Researcher: These are the two sequences.
Target, an antirestriction protein from Gammaproteobacteria: MSITRKIVEGKSRTGILPRYIGNQFMHFEQMIYGYANHFVEGYQGGFWKFYSLSNEGFYMSLDSDKEFTFANPDNYFSESMDADTMSIIINLYVYNHLAFKYEHQNSVASARFTKLYLHLNDYATEHPNAATIFRAID
Starting nanobody: QVQLVESGGGLVRTGGSLRLSCAASGSLSTLNIFKWYRQAPGLQREWIATIGTTGRTAYASSVEGRFTGSRENEETVYLYLNNLEPEDTAVYYCEVITGNSLPKYWGQGTQVTVSS

In silico complex, binder last:
């Protein structure tokens, strides 16, 4: 069964981050922006869409038609891609980081970020740019 | 903790086929993801396949169409290697992502050698 994506708009945007991310939602959001600033050439902010996934996943996606260069020197990755592909990679990076960060400090939060990572990872396997995503998060 | 054992490697001729197995044991969550990698001597590790929680798969372009990953259950996955070429010679590793945090667990690898 394919994983479907639904955009969260209007009043539904209020409260959606606490619902999926929990008490750390402000930190999560700031990390998304921080990771975009760090890894993405040509990123200058913008509006981020919220997507819920039919497998209970969630991710933030930059609302842009531009192509961006995502570069991570630590794994020698540098490629141009669309905003949605770049956004999925950033959410996976942030989920991974936060799961690790809370591992010994807040096991409930760590488990939540792990589950979000796994659900978004599953969506990524069906994504047209799956190979790019998986090379980037290696 | 989780232990991984890869098996099924060996020596085959160009054009041959192998099936690799990855068996996980220990404190493994039923919600998990397996990945396959390979590393040839002197080269960086290369991601080649992801097997999602429900058995959905994605592949690197270098192996797509020739390699097929499958999930038997929460503890065991396979990688079918077809139409092997000398460039596929490497140690093949599996990785599982499981549990409350993202500790990544690796096996010791299984050698695949493809001769002319």
């Amino acid at each position: 069964m394919s994983i479907t994506r639904k955009i969260v708009e209007g009043k539904s945007r209020t409260g959606i981050l606490p619902r999926y991310i929990g008490n750390q939602f402000m930190h999560f959001e700031q990390m998304i922006y921080g990771y975009a600033n760090h890894f993405v050439e040509g990123y200058q902010g913008g509006f981020w869409k919220f997507y819920s996934l039919s497998n209970e996943g969630f991710y933030m996606s930059l609302d842009s038609d531009k192509e961006f260069t995502f570069a991570n020197p630590d794994n020698y990755f540098s490629e141009s891609m669309d905003a949605d592909t770049m956004s999925i990679i950033i959410n996976l990076y942030v989920y991974n980081h936060l799961a690790f960060k809370y591992e010994h400090q807040n096991s409930v939060a760590s488990a939540r970020f792990t589950k979000l990572y796994l659900h978004l990872n599953d969506y990524a396997t069906e994504h047209p740019n799956a190979a790019t995503i998986f090379r980037a998060i290696d | 903790q989780v232990q991984l054992v890869e098996s099924g490697g060996g020596l085959v001729r160009t054009g041959g086929s192998l099936r690799l197995s990855c068996a996980a044991s220990g404190s493994l969550s039923t919600l998990n993801i397996f990945k396959w990698y390979r590393q040839a001597p002197g080269l960086q590790r290369e991601w080649i396949a992801t097997i999602g929680t429900t058995g959905r798969t994605a592949y690197a372009s270098s192996v797509e169409g020739r390699f097929t990953g499958s999930r038997e259950n929460e503890e065991t996955v396979y990688l079918y290697l077809n139409n092997l070429e000398p460039e596929d010679t490497a140690v093949y590793y599996c990785e599982v992502i499981t549990g409350n945090s993202l500790p990544k667990y690796w096996g010791q690898g299984t050698q695949v050698t493809v001769s002319s």
Where do they meet?

Modeller: On a mostly helical face of the target. It has nonpolar patches around target Ala99, Phe100, Leu118 and Phe134, and acidic residues at target Glu103, Asp122, Glu126 and Asp138. Nanobody numbers are plain sequence positions. No laboratory measurements stand behind any of this: the structures and the binding effects are all computational predictions.

Researcher: Start in CDR2, with Thr54Asn and Arg56Lys together. Thr54 has no steady contact. Arg56 forms a salt bridge with target Glu126, packs on it and target Ile3, and its side chain hydrogen-bonds to the backbone of target Met1.

Modeller: This variant is expected to enhance affinity, so it becomes the reference. Lys56 keeps the salt bridge and the packing on target Glu126 but loses target Met1 and Ile3. Asn54 only comes near target Met1 and Glu126. The contacts don't explain the gain, and the two substitutions aren't separated.

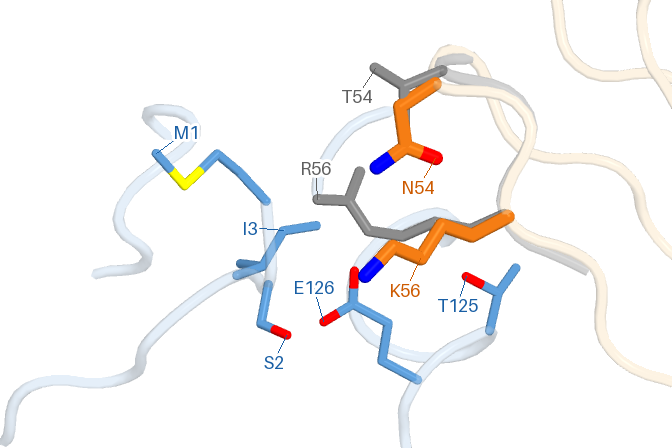
Thr54Asn and Arg56Lys near target Met1, Ile3, Thr125 and Glu126, with old side chains gray, new ones orange and target residues blue. These views use one predicted model apiece and draw its polar contacts as dashes; some don't hold up in repeat predictions, and the text doesn't count them.

Researcher: Now CDR3: Asn100Trp with Leu102Lys. Asn100 sits loosely near target Ala111 and Thr114, while Leu102 packs on target Asn96 and Ala99.

Modeller: Predicted affinity is essentially unchanged, and the reference stays. Trp100 packs on target Asn96, Ala99 and Phe100, but Lys102 has no steady contact. The aromatic gain may simply offset the lost leucine packing.

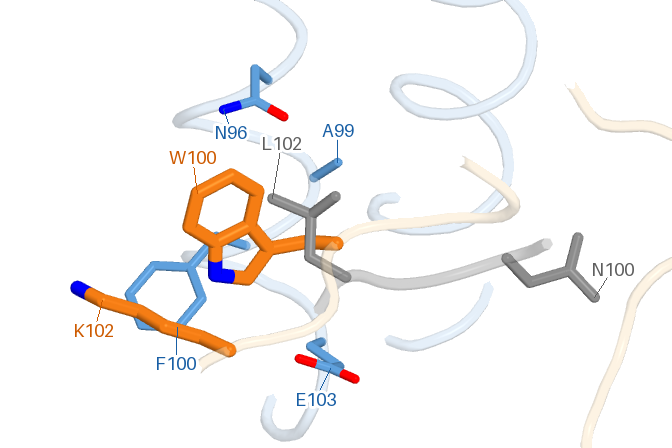
Asn100Trp and Leu102Lys near target Asn96, Ala99, Phe100 and Glu103, with the old binder laid onto the new pose.

Researcher: What about four at once: Ile33Leu in CDR1, Thr53Leu and Lys56Leu in CDR2, and Gly99Ala in CDR3? Ile33 packs on target Leu118 and Asn121. Thr53 hydrogen-bonds to target Asp122 through both backbone and side chain, Lys56 pairs with target Glu126, and Gly99 lies near target Thr114 and Leu118.

Modeller: It is expected to be a much weaker binder, and the reference stands. The model can't place it reliably, so there are no new contacts to read. Leucine can't replace the polar side chain at 53 or the charge at 56, which may contribute, but no single substitution can be blamed.

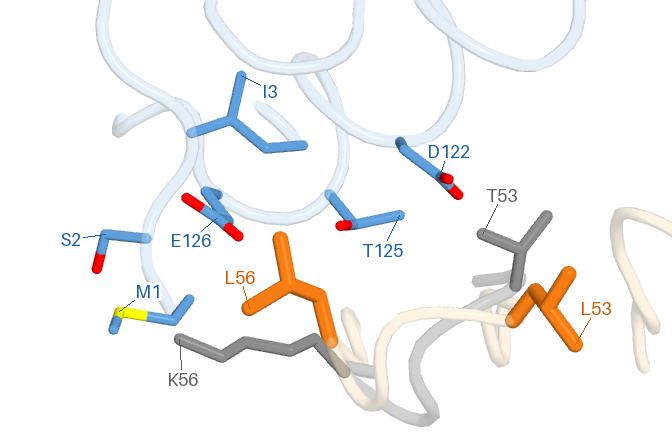
Thr53Leu and Lys56Leu near target Asp122, Thr125 and Glu126, with the variant laid onto the reference's pose.

Researcher: Next, Leu31Phe in CDR1 with Ile97Thr, Gly99Asn and Asn100Ala in CDR3. Leu31 packs on target Leu118, and Ile97 on target Tyr117 and Leu118. Gly99 and Asn100 have only loose contacts, both near target Thr114.

Modeller: This one is expected to reduce affinity, so it isn't carried forward. Phe31 still packs on target Leu118, but Thr97 keeps only target Tyr117. Asn99 and Ala100 remain loosely placed. Threonine's greater polarity may suit the nonpolar patch less well, though four changes are mixed here.

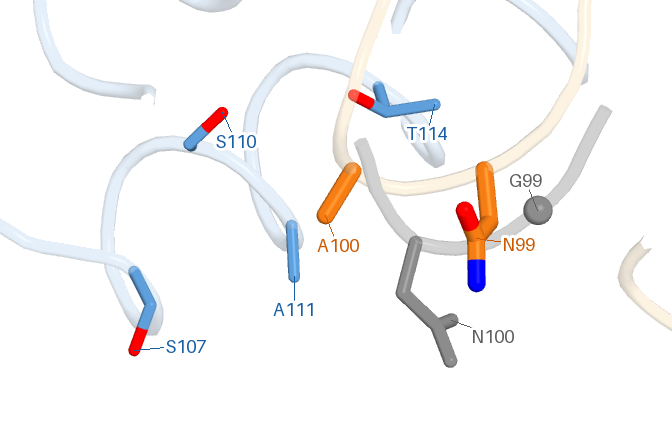
Gly99Asn and Asn100Ala near target Ser107, Ser110, Ala111 and Thr114.

Researcher: Thr53Pro in CDR2 plus Gly99Gln in CDR3? Thr53 still has its hydrogen bonds to target Asp122, and Gly99 is still near target Thr114 and Leu118.

Modeller: A much weaker binder is expected, again without a dependable pose. The reference holds. Proline lacks threonine's hydroxyl, which may cost the side-chain bond to target Asp122, but Gly99Gln could matter as much.

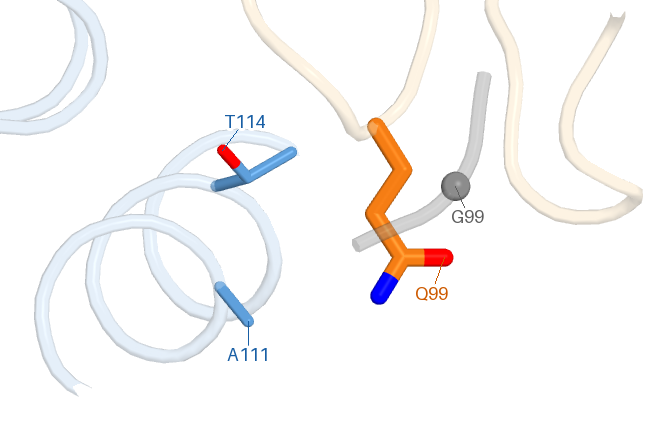
Gly99Gln near target Ala111 and Thr114.

Researcher: Then Leu31Met in CDR1 and Ala58Gln in CDR2. Leu31 packs on target Leu118; Ala58 packs on target Thr125 and Phe134.

Modeller: Affinity is expected to fall sharply, and the reference is kept. No trustworthy placement emerges. Glutamine is larger and more polar than alanine, so it may fit poorly beside target Phe134, but Leu31Met clouds the reading.

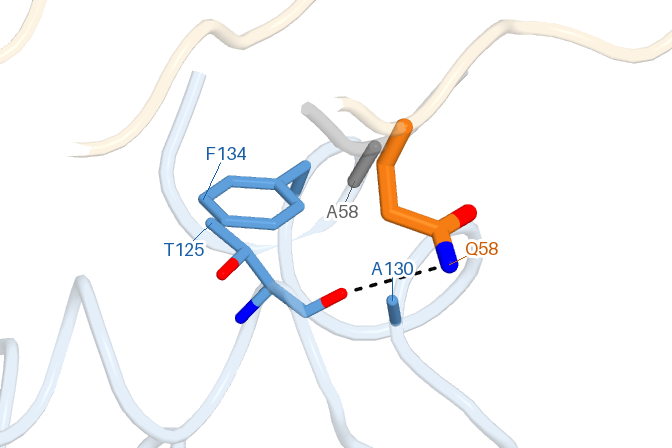
Ala58Gln near target Thr125, Ala130 and Phe134.

Researcher: Consider Thr50Leu and Lys56Asn in CDR2 with Asn100Ile and Leu102Asn in CDR3. Thr50 packs on target Phe134, Lys56 has its salt bridge, Asn100 is loosely placed, and Leu102 packs on target Asn96 and Ala99.

Modeller: It is expected to be a weaker binder; the reference doesn't change. Leu50 keeps target Phe134, and Ile100 gains target Ala99, Phe100 and Glu103. Asn56 hydrogen-bonds to target Thr125 and Glu126, but Asn102 has no steady contact. Framework Arg45 also loses its salt bridge with target Asp138, and Ile97 its packing. Losing two charge pairs may outweigh the gains.

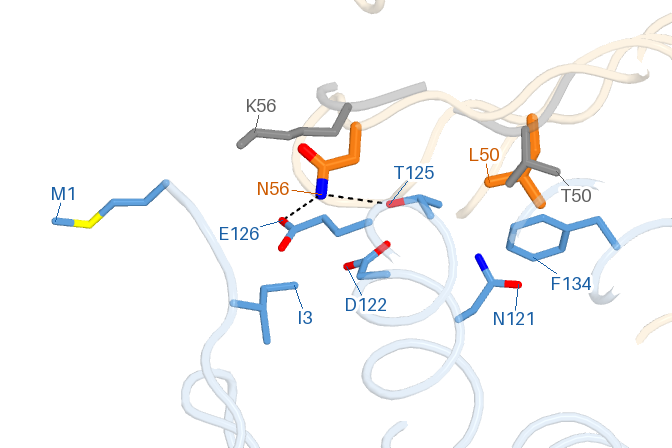
Thr50Leu and Lys56Asn near target Asp122, Thr125, Glu126 and Phe134.

Researcher: Two tyrosines in CDR3: Leu102Tyr and Pro103Tyr. Leu102 packs as before, and Pro103 only approaches target Glu103.

Modeller: No real change in affinity is predicted, so the reference remains. Tyr102 packs on target Asn96, Ala99 and Phe100 and hydrogen-bonds to target Asn96. Tyr103 packs on and hydrogen-bonds to target Glu103. Why these added contacts bring no predicted benefit isn't clear from the pose.

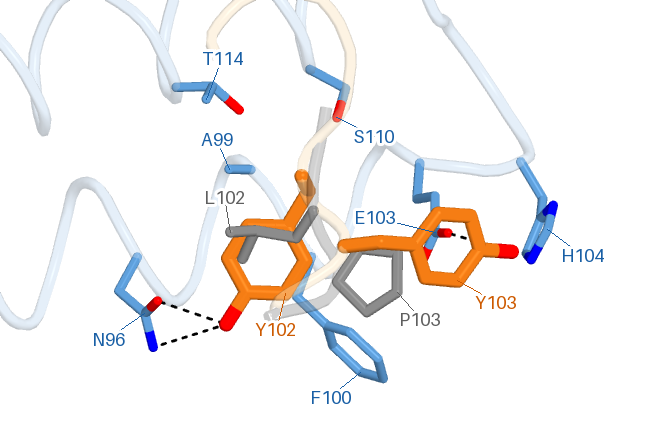
Leu102Tyr and Pro103Tyr near target Asn96, Phe100, Glu103 and Thr114.

Researcher: Lys56His in CDR2 with Leu102Arg in CDR3? That changes the lysine paired with target Glu126 and the leucine on target Asn96 and Ala99.

Modeller: Binding is expected to weaken, and the reference stays put. His56 packs on and hydrogen-bonds to target Glu126 without a salt bridge. Arg102 moves to target Glu103, while Arg45 loses its salt bridge with target Asp138. Histidine is mostly uncharged at neutral pH, so weaker charge pairing is a plausible part of the cause.

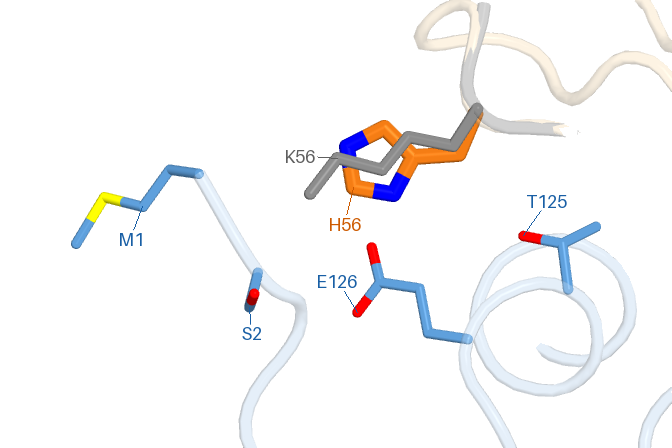
Lys56His near target Met1, Ser2, Thr125 and Glu126.

Researcher: Now Thr30Ser in CDR1 and Ser101Trp in CDR3. Thr30 has no steady contact, and Ser101 lies loosely near target Ser110 and Thr114.

Modeller: This pair is expected to enhance affinity and becomes the reference. Ser30 still touches nothing steadily. Trp101 packs on target Phe100 and Glu103, hydrogen-bonds to target Glu103, and makes a backbone hydrogen bond to target Thr114. Ile97 loses its packing, but framework Tyr37 gains a hydrogen bond to target Asp138. The large aromatic side chain probably helps by reaching more surface, though Thr30Ser isn't tested alone.

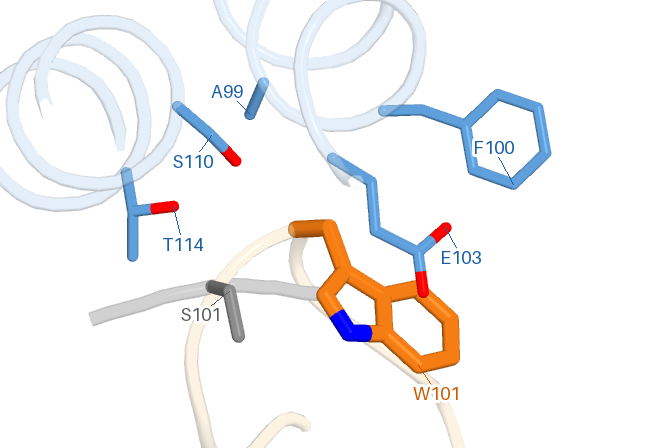
Ser101Trp near target Ala99, Phe100, Glu103 and Thr114.

Researcher: From there, Leu28Ile in CDR1, Thr53Ser in CDR2, and Trp101Ser with Pro103Arg in CDR3. Leu28 and Pro103 have no steady contact. Thr53 packs on target Leu118 and Asp122 besides its two hydrogen bonds, and Trp101 has the contacts you just gave.

Modeller: Affinity is expected to improve again, even with the tryptophan gone, and all four carry forward into the new reference. Ser53 keeps both hydrogen bonds to target Asp122 but not the packing. Ser101 is loosely placed once more, and Ile28 touches nothing steadily. Arg103 packs on target Phe100, as Leu102 now does too, and Leu31 packs on target Leu118 and His119. This regained packing may compensate for the tryptophan, but the credit can't be divided.

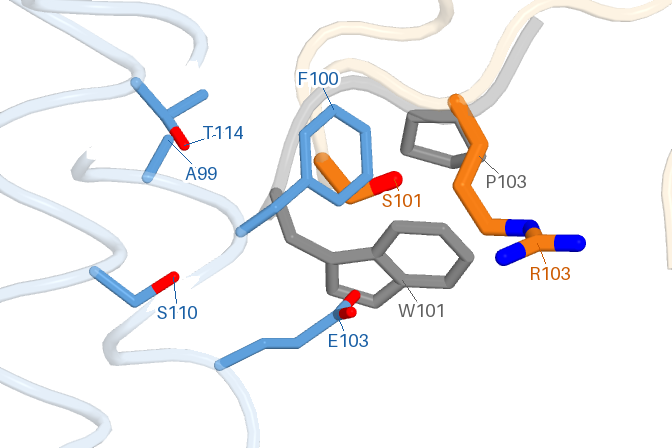
Trp101Ser and Pro103Arg near target Ala99, Phe100, Glu103 and Thr114.

Researcher: Try bulkier side chains: Ser53Phe in CDR2 and Gly99Leu in CDR3, with Leu31Ile and Ile33Leu in CDR1. Ser53 has its hydrogen bonds, Gly99 is loosely placed, Leu31 packs on target Leu118 and His119, and Ile33 on target Tyr117, Leu118 and Asn121.

Modeller: A far weaker binder is expected, so the reference is retained. Phe53 packs on target Leu118, His119 and Asp122, and Leu99 on target Thr114, Lys115 and Leu118. Yet Ile31 loses target His119, Leu33 loses target Tyr117, and Leu102 and Arg103 both lose target Phe100. Phenylalanine has no hydroxyl to keep the side-chain bond to target Asp122, one possible factor among four changes.

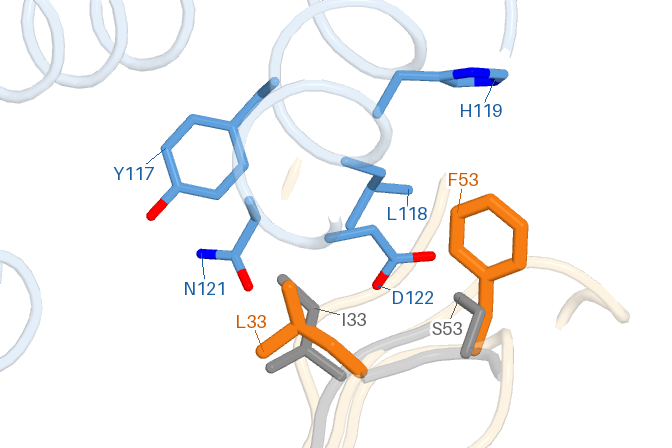
Ile33Leu and Ser53Phe near target Tyr117, Leu118, Asn121 and Asp122.

Researcher: Back in CDR2, Lys56Ile and Ala58His. Lys56 has its salt bridge with target Glu126; Ala58 packs on target Thr125 and Phe134.

Modeller: Predicted affinity drops heavily, and the reference survives. Ile56 packs on target Thr125 and Glu126 without the charge pair. His58 packs on target Thr125, Ala130 and Phe134, and its side chain hydrogen-bonds to the backbone of target Thr125. Ser53 loses its side-chain bond to target Asp122. Histidine's extra size at 58 may disturb the fit, but the two effects aren't separated.

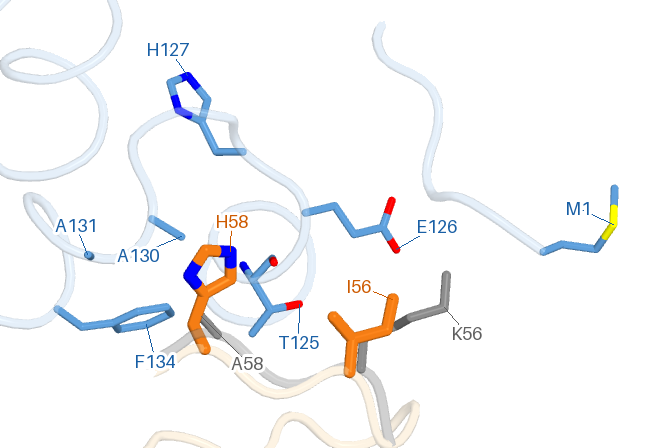
Lys56Ile and Ala58His near target Thr125, Glu126, Ala130 and Phe134.

Researcher: Lys35Val in CDR1, Thr50Trp in CDR2, and Ile97Ser with Lys104Ile in CDR3? Thr50 packs on target Phe134. The others have loose contacts: Lys35 near target Phe134 and Ile137, Ile97 near target Leu118, Lys104 near target Ile137.

Modeller: It is expected to be a much weaker binder, with no reliable pose, and the reference is unchanged. Tryptophan is far larger than threonine and may not fit at 50, but any of the four could contribute.

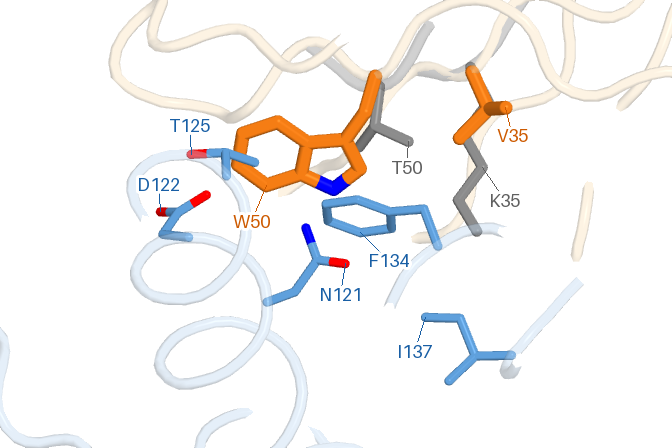
Lys35Val and Thr50Trp near target Thr125, Phe134 and Ile137, with the variant laid onto the reference's pose.

Researcher: Ile33Val in CDR1 with Lys56Phe in CDR2? Ile33 packs on target Tyr117, Leu118 and Asn121, and Lys56 has its salt bridge.

Modeller: Affinity is predicted to stay about level, so the reference isn't replaced. Val33 keeps only target Leu118. Phe56 gives up the salt bridge but packs on target Met1 and Glu126, and that aromatic packing may make up for the charge.

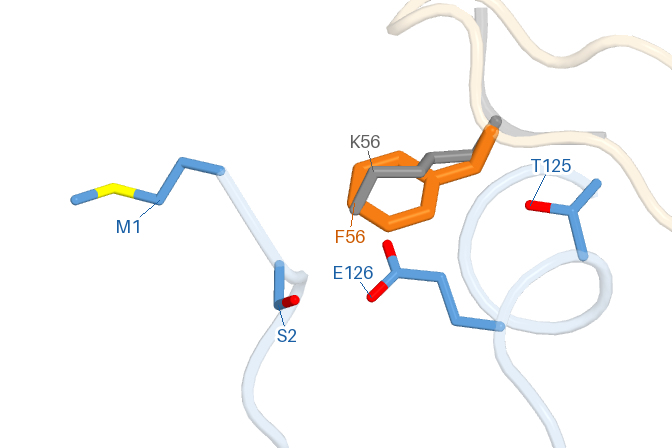
Lys56Phe near target Met1, Ser2, Thr125 and Glu126.

Researcher: And Lys56Arg in CDR2, with Ser101Asn in CDR3? Ser101 lies loosely near target Glu103 and Thr114.

Modeller: Little difference is expected, and the reference stays. Arg56 keeps the salt bridge and regains the side-chain hydrogen bond to the backbone of target Met1. Asn101 packs on target Glu103 and hydrogen-bonds to target Ser110, but Arg103 loses target Phe100. Arginine and lysine share a positive charge, which fits the similar result.

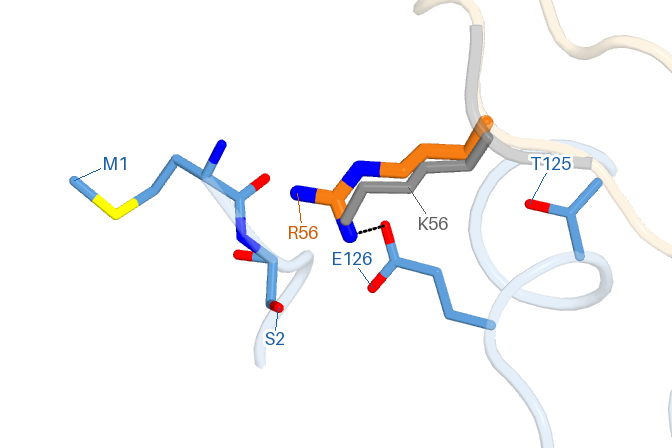
Lys56Arg near target Met1, Ser2, Thr125 and Glu126.

Researcher: Next, Leu31Phe and Ile33Leu in CDR1, Gly52Ser in CDR2, and Leu102Ser in CDR3. Leu31 and Ile33 pack as before, and Gly52 is near target Asp122 and Thr125. Leu102 packs on target Asn96, Ala99, Phe100, Thr114, Tyr117 and Leu118.

Modeller: The variant is predicted to bind about as well as the reference, which therefore remains. Phe31 adds target Lys115, Leu33 keeps only target Asn121, and Ser52 packs on target Asp122 and Thr125. Ser102 keeps target Ala99 and hydrogen-bonds to target Glu103. The Lys56 salt bridge is lost, while framework Trp47 gains target Asp138. Gains and losses may roughly cancel.

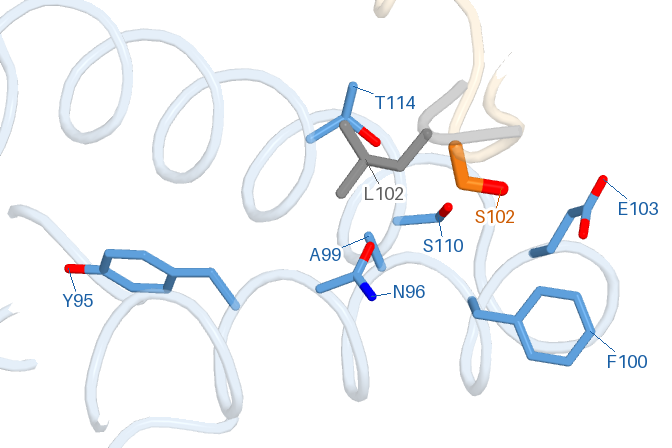
Leu102Ser near target Asn96, Ala99, Phe100, Glu103 and Thr114.

Researcher: Ser53Thr in CDR2 and Lys104Arg in CDR3? Ser53 has both hydrogen bonds to target Asp122, and Lys104 is loosely near target Ile137.

Modeller: Again, no meaningful shift is expected, and the reference is kept. Thr53 retains both bonds and packs on target Leu118 and Asp122, while Leu31 loses its packing. Arg104 stays loosely placed, near target Tyr117 and Ile137. Serine and threonine both carry a hydroxyl, which may explain why they look interchangeable here.

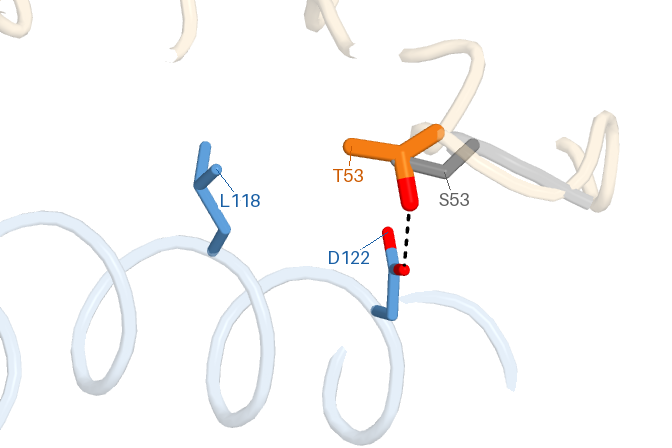
Ser53Thr near target Leu118 and Asp122.

Researcher: Which design finishes best?

Modeller: The one carrying Leu28Ile, Thr30Ser, Thr53Ser, Thr54Asn, Arg56Lys and Pro103Arg relative to the start. It is expected to be a far stronger binder than the starting nanobody.
Final nanobody: QVQLVESGGGLVRTGGSLRLSCAASGSISSLNIFKWYRQAPGLQREWIATIGSNGKTAYASSVEGRFTGSRENEETVYLYLNNLEPEDTAVYYCEVITGNSLRKYWGQGTQVTVSS

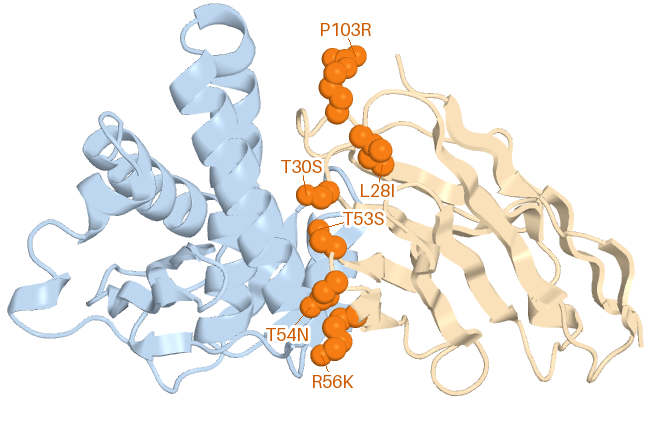
The whole final complex, target pale blue and nanobody pale orange, with side chains that differ from the start as orange spheres.

Researcher: So what does this target want from a binder?

Modeller: The predictions favor these choices:

At 53, a small hydroxyl side chain, serine or threonine, bonded to target Asp122. Variants with leucine, proline or phenylalanine there all fare much worse, though always alongside other changes.

At 56, a positive charge facing target Glu126. Lysine and arginine look equivalent. Phenylalanine appears tolerated, whereas variants with asparagine, histidine, leucine or isoleucine do worse.

At 58, small alanine against target Thr125 and Phe134; both variants with something larger and polar fall sharply. At 50, threonine is the safer choice, and at 99, glycine, since every variant that changes either is weaker. None of these is isolated.

At 31 and 33, nonpolar side chains for the patch around target Leu118. Exact shape matters less clearly, because phenylalanine at 31 and leucine at 33 each appear in both weaker and equal variants.

At 102, leucine packs broadly in the final design, but tyrosine, serine and lysine appear in variants that hold level. At 103, arginine on target Phe100 arrives with an improvement, without proof that it is the cause.

In the framework, keep Arg45 and Tyr37 near target Asp138, and Trp47 against target Phe134. These were never substituted, so their value is inferred from contacts alone. Above all, avoid judging a substitution by added contacts: several variants gain them with no predicted benefit.